# A nanobody against a bacterial NUDIX hydrolase

The surface this nanobody covers on its target, a bacterial NUDIX hydrolase, is a patchwork of loops, strand segments and helix. It is largely acidic, with a few arginines and nonpolar side chains among the carboxylates. Every structure and binding effect described here is computed, and none is measured.

Target sequence: MAPSDPLAEEVLETRYLYQGRILDLRVAKVALPNGRTAQREIVEHGEVAAIVPIDENGRVLLVRQFRIALGRETLEIPAGGLDPGEKPEEAAQRELQEETGYKAAQLHRLGGFYVSPGYCTEFIHVFLAQGLYPSGGHPADDEAIHPLWLPLPEALEMANTGRLDDAKTVIGLLWAARSLGTR

Starting nanobody: EVQLVESGGGLVQPGGSLRLSCAASGRSIRFYTMAWFRQAPGQEREFVAGIYRRSGTTLYADSVRGRFTNSRDNSKNTLYLQMNSLRAEDTAVYYCAAIRHGGGRNRFIAEFFDYWGQGTLVTVSS

The predicted pose of the binder on its target:
Amino acid sequence: MAPSDPLAEEVLETRYLYQGRILDLRVAKVALPNGRTAQREIVEHGEVAAIVPIDENGRVLLVRQFRIALGRETLEIPAGGLDPGEKPEEAAQRELQEETGYKAAQLHRLGGFYVSPGYCTEFIHVFLAQGLYPSGGHPADDEAIHPLWLPLPEALEMANTGRLDDAKTVIGLLWAARSLGTR
Amino acid sequence: EVQLVESGGGLVQPGGSLRLSCAASGRSIRFYTMAWFRQAPGQEREFVAGIYRRSGTTLYADSVRGRFTNSRDNSKNTLYLQMNSLRAEDTAVYYCAAIRHGGGRNRFIAEFFDYWGQGTLVTVSS
Repeated sequence: MAPSDPLAEEVLETRYLYQGRILDLRVAKVALPNGRTAQREIVEHGEVAAIVPIDENGRVLLVRQFRIALGRETLEIPAGGLDPGEKPEEAAQRELQEETGYKAAQLHRLGGFYVSPGYCTEFIHVFLAQGLYPSGGHPADDEAIHPLWLPLPEALEMANTGRLDDAKTVIGLLWAARSLGTR
Repeated sequence: EVQLVESGGGLVQPGGSLRLSCAASGRSIRFYTMAWFRQAPGQEREFVAGIYRRSGTTLYADSVRGRFTNSRDNSKNTLYLQMNSLRAEDTAVYYCAAIRHGGGRNRFIAEFFDYWGQGTLVTVSS
């Protein structure tokens, strides 16, 4: 059956170079629409839920953690990968609790995006969380994650000036502000 | 941190049954994906059965499917492996393992698990 997309590439063969705990790396040989072949480097990563937790006083709850890939600390919205059979909203609540110790009475999906579709399959679902209440929880033993409250206008200023430089954090903050009517 | 202690191993005849227990302490097992691995002398550890932290969904190695049942009791903070129709090739040290991160790849590979018990020996012999 012919493909329905004239830009489609057909995978001819694939070879996994690494199959790890959180990602797989493969190289695919593909047939292009014009009949030529090419190689594609592909990172396979599971889906993620990310959460913008905002309290009744207009503060957002972020987490500080060390990111070895960058060699430094970052300030980010809470996020984590979906487990098998887990719906995105279930994962959002679980990750919020585990990373910050809070649960939310209301979760609203703001949207989702691919992190870098030119080579990576990671998709992030973004949620606004409101009605926050303490519920116990803790990061995984191999993570040091420190919650931090900021006024939402301050966090937005940092996003707009590049002082926050994590994509899901910038997108989440901007989407949350739009949803709440804050600009 | 979670600590794991296996029990229930022993000597059993072919066709017999055993029930292994993995008692956890320090943390609630409901937050961990857990698995049983086994290692026979001179062999690498192999996956036996796993259970995901949120769903409780279980997976089994092909060699034990239909004979072993993996379950957990969160109120007792304990993981169980019911082993029926045992065979000589089931002889091994059985290990309980846990990991907090489900991860996007969700594989039951021994190298990915952070917490391990000391093991319990199961011998199947006439």

Residues are numbered sequentially along each chain, without an antibody numbering scheme. Each round makes substitutions in the binder and compares the result with the baseline, the best design so far.

## CDR3 and the target's loops

Round 1 makes H101F+D114N, and predicted affinity falls. Binder H101 only grazes target R21, but D114 forms a salt bridge with that arginine while lying near target D142. Asparagine removes both the attraction and the like-charge pairing. The variant has no reliable placement, and the loss cannot be assigned to either substitution.

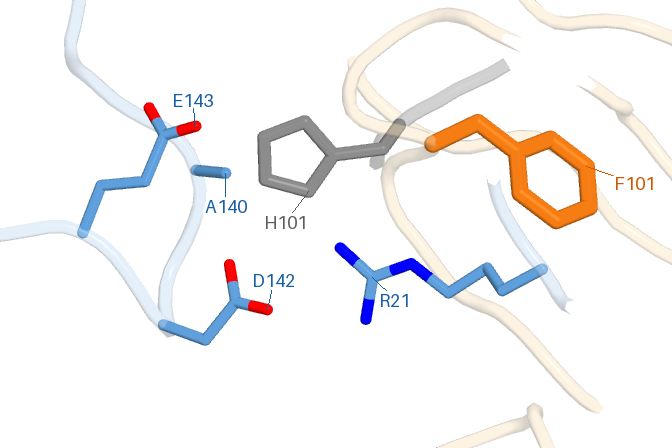
H101F beside target R21, A140, D142 and E143, with the old side chain gray, the new one orange and target residues blue. Here and below, any dashes link polar atoms that lie close in one sampled model; the description keeps to bonds found in a majority of the models.

Y32W+N106D, in round 2, is also a predicted loss. Binder Y32 in CDR1 skims target D141, and N106 rests against target P84. The model cannot settle on a complex. Adding a carboxylate near an acidic surface may be unfavorable, though the bulkier tryptophan could also be responsible.

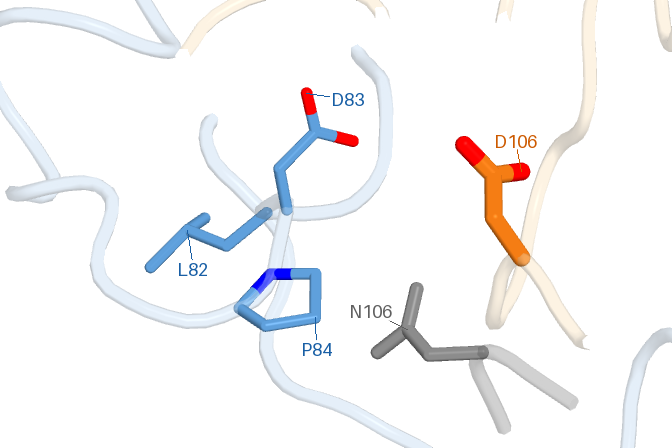
N106D with target L82, D83 and P84.

Round 3 tries R100E alone, and the design is less likely to bind, by the model. The binder's arginine hydrogen-bonds to the backbone of target H138 and lies against A140. Glutamate cannot donate that bond and brings negative charge to an acidic loop, which may explain why no dependable pose emerges.

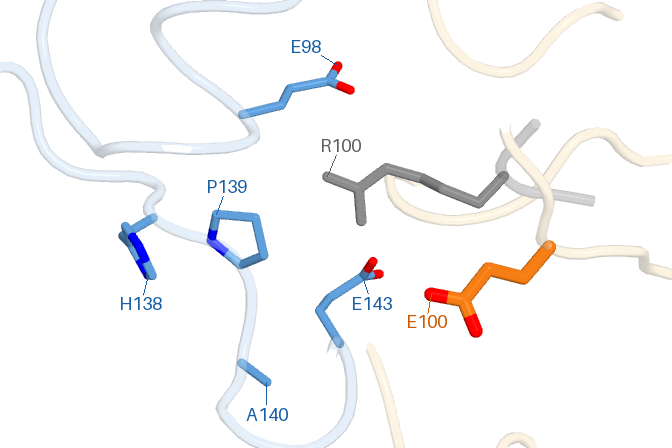
R100E with target E98, H138, P139, A140 and E143.

With R100F+D114N in round 4, predicted binding is reduced. Neither new side chain can keep its predecessor's interaction, the hydrogen bond to target H138 or the salt bridge to target R21. Placement is again uncertain, and the starting design remains the baseline.

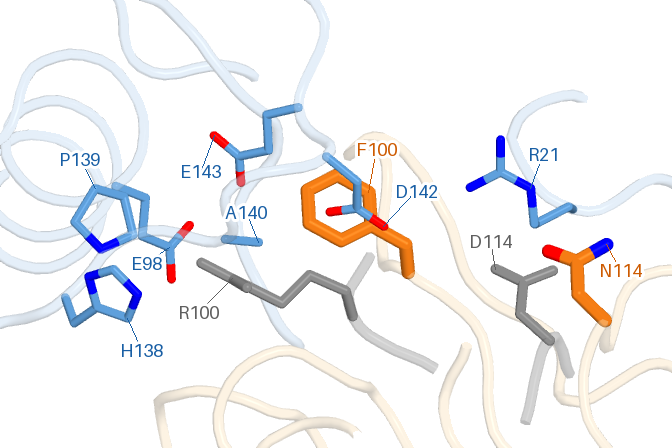
R100F+D114N with target R21, E98, H138, A140 and D142.

Round 5 makes G103Y+R105P, a predicted gain that becomes the baseline. Binder G103 hardly reaches target L82, whereas the tyrosine nestles against target I22, H45, V48 and G81. Proline gives up R105's salt bridges to target D24 and E44. The binder shifts, and its N106 gains a backbone hydrogen bond with target R21. The ring's new packing plausibly outweighs the lost charge pairs, although proline may also help by shaping the loop.

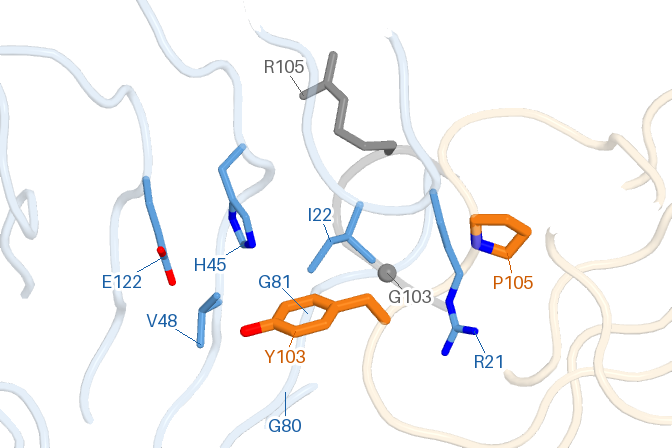
G103Y+R105P with target R21, I22, H45, V48 and G81, the old binder laid onto the new pose.

## CDR2 and the flanks of CDR3

In round 6, R53N+G104L makes predicted affinity fall sharply. Binder R53 in CDR2 bridges to target D83, E95 and E98, despite the nearby positive charge of target R94. Asparagine is too short and uncharged to do the same. Leucine also adds bulk where G104 just brushes target R21 and D83, so either change could account for the lack of a credible pose.

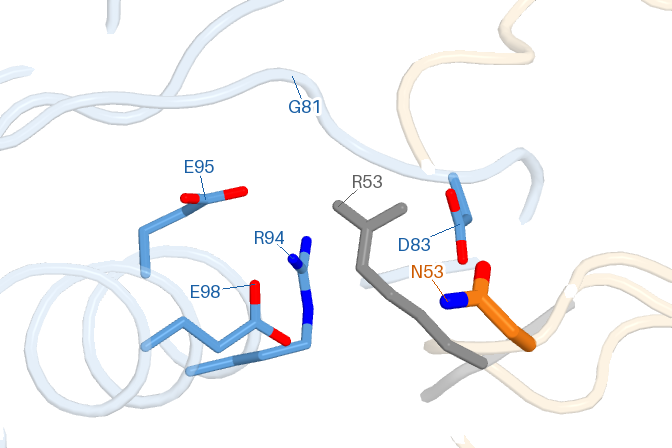
R53N with target D83, R94, E95 and E98.

R53S+F112S, in round 7, is far inferior by the score. Serine at 53 cannot form those salt bridges either, and serine at 112 removes a CDR3 ring that covers target G20 and R21. The complex is left undefined. Both R53 variants suggest that its charge matters, but neither isolates it.

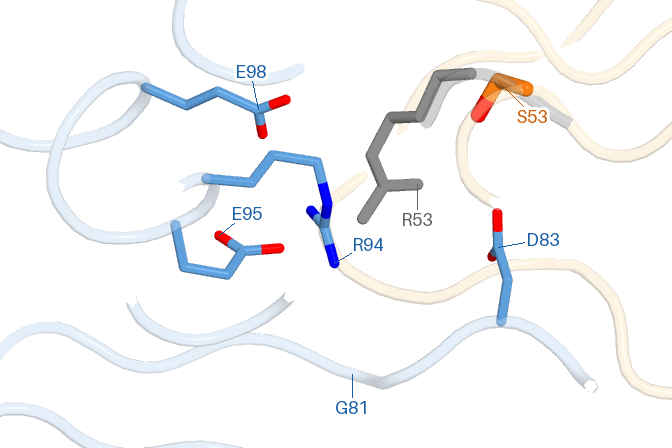
R53S with target D83, R94, E95 and E98.

Round 8 pairs Y52K+F112W, for a large predicted loss. Binder Y52 lies against target D83 and P84, and lysine takes away its flat surface. Tryptophan keeps a ring at 112 but may fit poorly over target G20 and R21. Without a trustworthy pose, both explanations remain guesses.

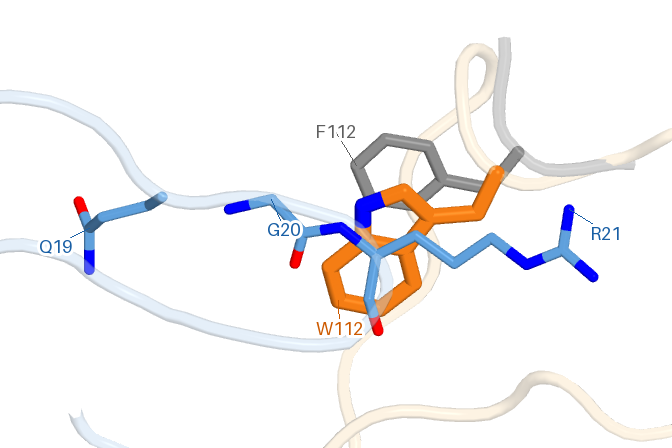
F112W with target Q19, G20 and R21.

After T57N in round 9, the design is much less likely to bind, by the model. Binder T57 makes only glancing contact with target P84, yet the variant cannot be placed reliably. The contacts do not explain so large an effect.

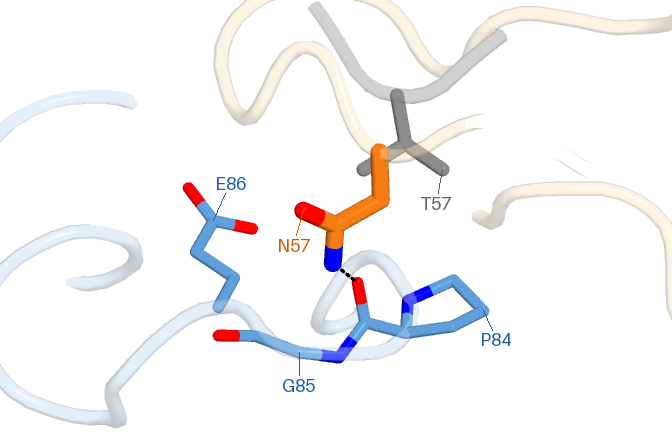
T57N with target P84, G85 and E86.

## Around target D24 and the acidic helix

Round 10 tests R107Y, and predicted binding is greatly reduced. Binder R107 lies along target Q19, hydrogen-bonds to the G20 backbone and forms a salt bridge with D24. Tyrosine lacks the charge and flexible reach for this combination, a likely reason the model finds no convincing arrangement.

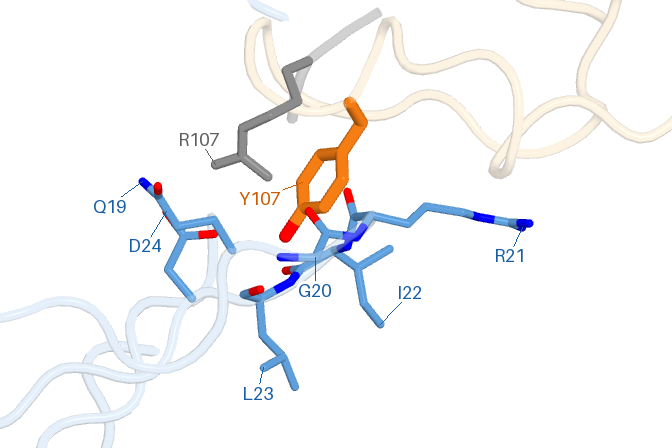
R107Y with target Q19, G20 and D24, the variant laid onto the earlier design's pose.

F31R+R54Y, in round 11, is superior by the score and is carried forward. Binder F31 contacts target E98, G137 and H138, while its replacement only skims Q97. At 54, tyrosine trades a salt bridge with target E86 for a position against R94 and E98, hydrogen-bonding to E98 and, through the backbone, to D83. Binder R100 also gains hydrogen bonds to the backbone of target H138 and P139, although it and R53 each lose a salt bridge. A neutral polar ring may suit this mixed-charge helix better than arginine, but the two substitutions share the credit.

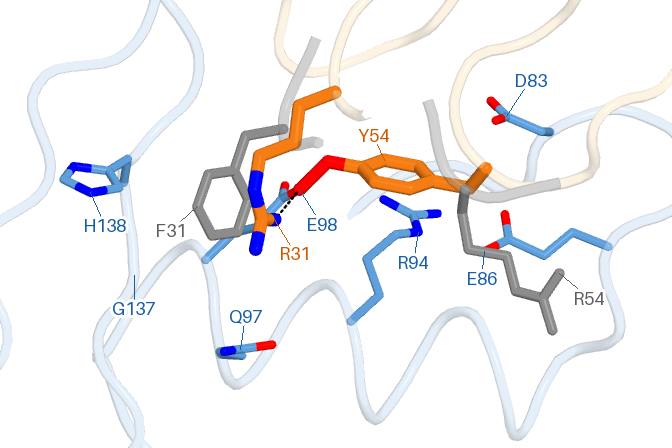
F31R+R54Y with target D83, E86, R94, Q97, E98 and H138.

Round 12 brings I99L+G102M and a steep predicted loss. Both side chains at binder position 99 make scant contact with target R21. G102 has a backbone hydrogen bond to target D142, whereas methionine holds no lasting contact. Neighboring R100 and H101 lose hydrogen bonds too, suggesting that this stretch of CDR3 is distorted.

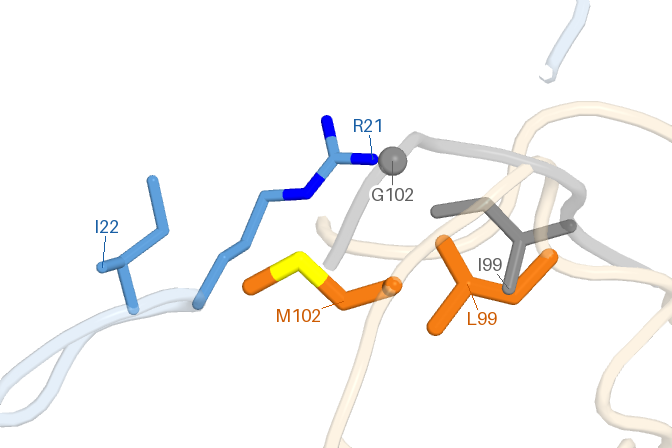
I99L+G102M with target R21 and I22, the old binder laid onto the new pose.

With S55K+N106R in round 13, predicted affinity rises, giving a new baseline. Binder S55 hydrogen-bonds to the backbone of target P84; lysine bonds to G85 instead and reaches E90 for a salt bridge. R106 keeps the backbone pairing with target R21 and adds salt bridges to D24 and E44, the acids that binder R105 engaged before round 5. Binder Y54 and H101 each lose a hydrogen bond. Both new side chains find opposite charges, so either may drive the gain.

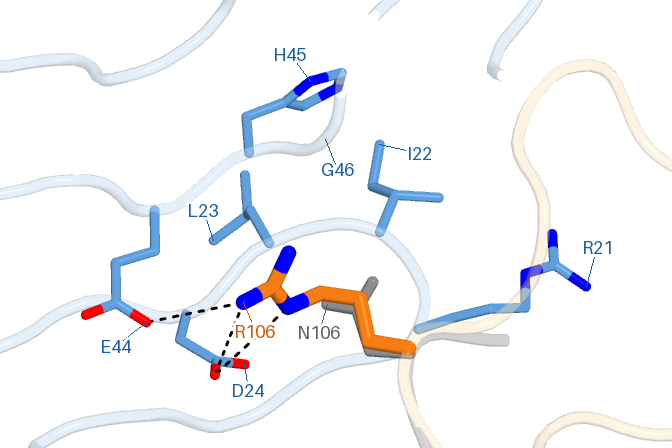
N106R with target R21, I22, L23, D24 and E44.

## Along the CDR3 loop

Y52M+G102D, in round 14, is far less likely to bind, by the model. Methionine preserves the tyrosine's contacts with target D83 and P84. Binder G102 now only brushes target E95, and aspartate, though it gains a backbone bond with target G81, puts its charge close to E95 and E99. Repulsion is a plausible cause, but losing the ring at 52 may contribute.

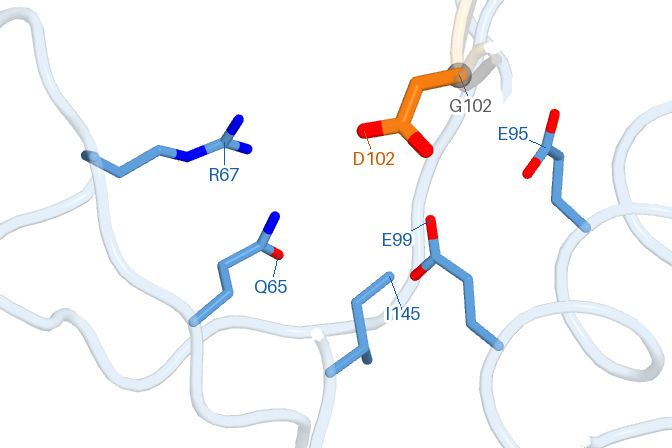
G102D with target Q65, R67, E95, E99 and I145.

Round 15 tries G102L alone, and predicted binding is reduced. Leucine gains contact with target R21, but binder R106 exchanges its backbone-to-backbone bond with R21 for other hydrogen bonds, and Y52 and T57 lose contacts with target D83 and P84. All three replacements of G102 appear in losing designs, which suggests that the loop needs glycine's small size or flexibility.

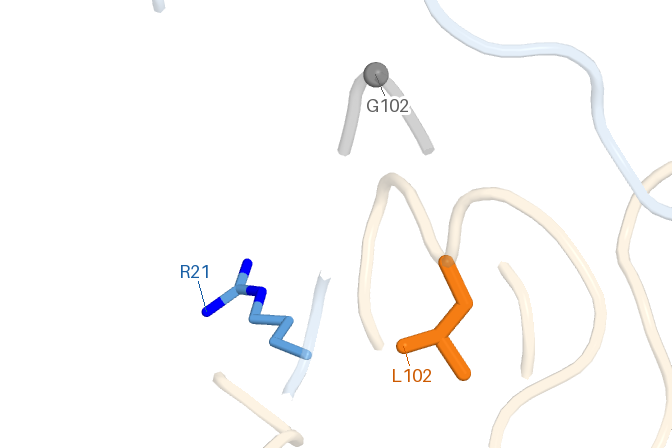
G102L with target R21, the old binder laid onto the new pose.

For R107I in round 16, predicted affinity drops steeply. Isoleucine keeps none of the arginine's contacts with target Q19, G20 and D24. The binder moves, and its distant Y54 leaves target E98 for D83, E86 and E90. Together with R107Y, this points to R107 as an anchor for the whole pose.

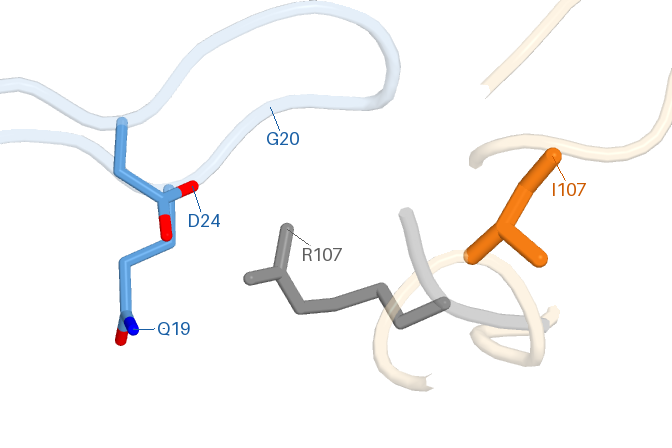
R107I with target Q19, G20 and D24.

Round 17 makes H101R, and predicted binding is improved, so it joins the baseline. The binder's histidine hardly contacts target E95, while arginine lies against target R21 and D142. The added contact and the generally acidic surroundings may offset its closeness to the positive R21, though no salt bridge appears.

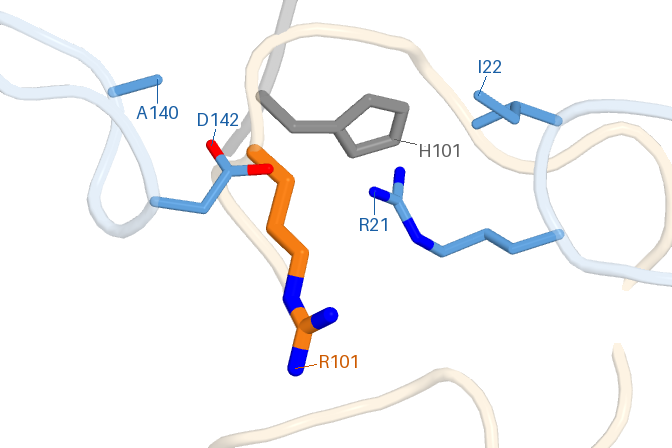
H101R with target R21, I22, A140 and D142.

A110P, in round 18, leaves predicted binding essentially unchanged and is not kept. Neither alanine nor proline at this CDR3 position makes sustained contact with the target.

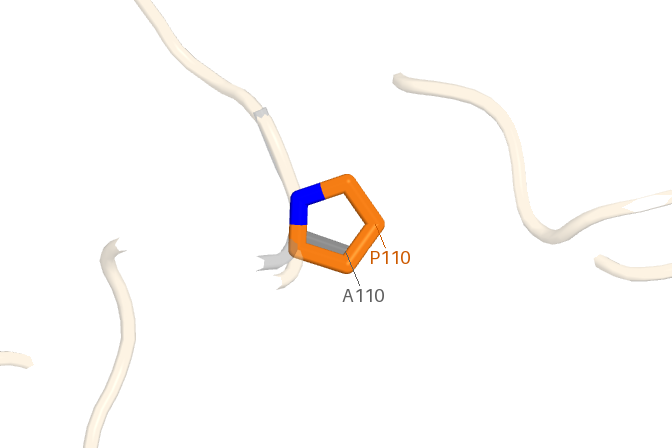
A110P, with no target residue close enough to draw.

## The whole interface

The best design is that of round 17, carrying F31R+R54Y+S55K+H101R+G103Y+R105P+N106R. It is far more likely to bind than the start, by the model, although its predicted interface is only moderately confident.

Final nanobody: EVQLVESGGGLVQPGGSLRLSCAASGRSIRRYTMAWFRQAPGQEREFVAGIYRYKGTTLYADSVRGRFTNSRDNSKNTLYLQMNSLRAEDTAVYYCAAIRRGYGPRRFIAEFFDYWGQGTLVTVSS

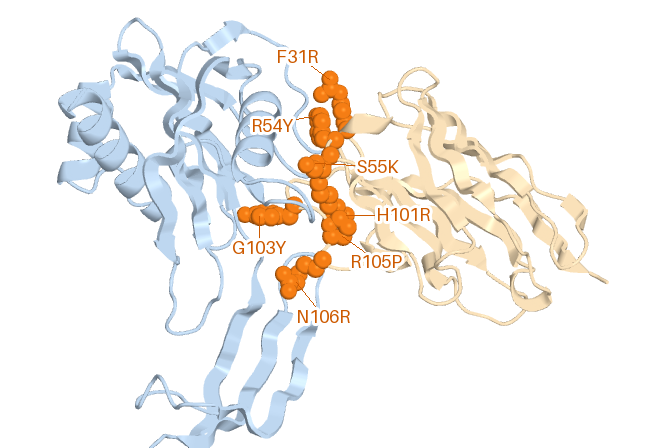
The whole final complex, with the target pale blue, the binder pale orange and side chains that differ from the start as orange spheres.

The predictions favor long, positive binder side chains that reach the target's acids: R107 to D24, R106 to D24 and E44, R53 to D83, E95 and E98, and K55 to E90. They also favor arginine at 100, against the backbone of target H138 and P139, and at 101, beside target D142. Single substitutions support R100, R101 and R107; evidence for the others comes from pairs.

Among these charges, the favored design places rings: Y103 against target I22 and H45, Y54 against R94 and E98, Y52 against P84, and F112 over G20 and R21. The predictions argue against adding acidic side chains to CDR3, giving position 102 a side chain, replacing R107 with an uncharged residue, or exchanging T57 for asparagine, light as its contact first appears.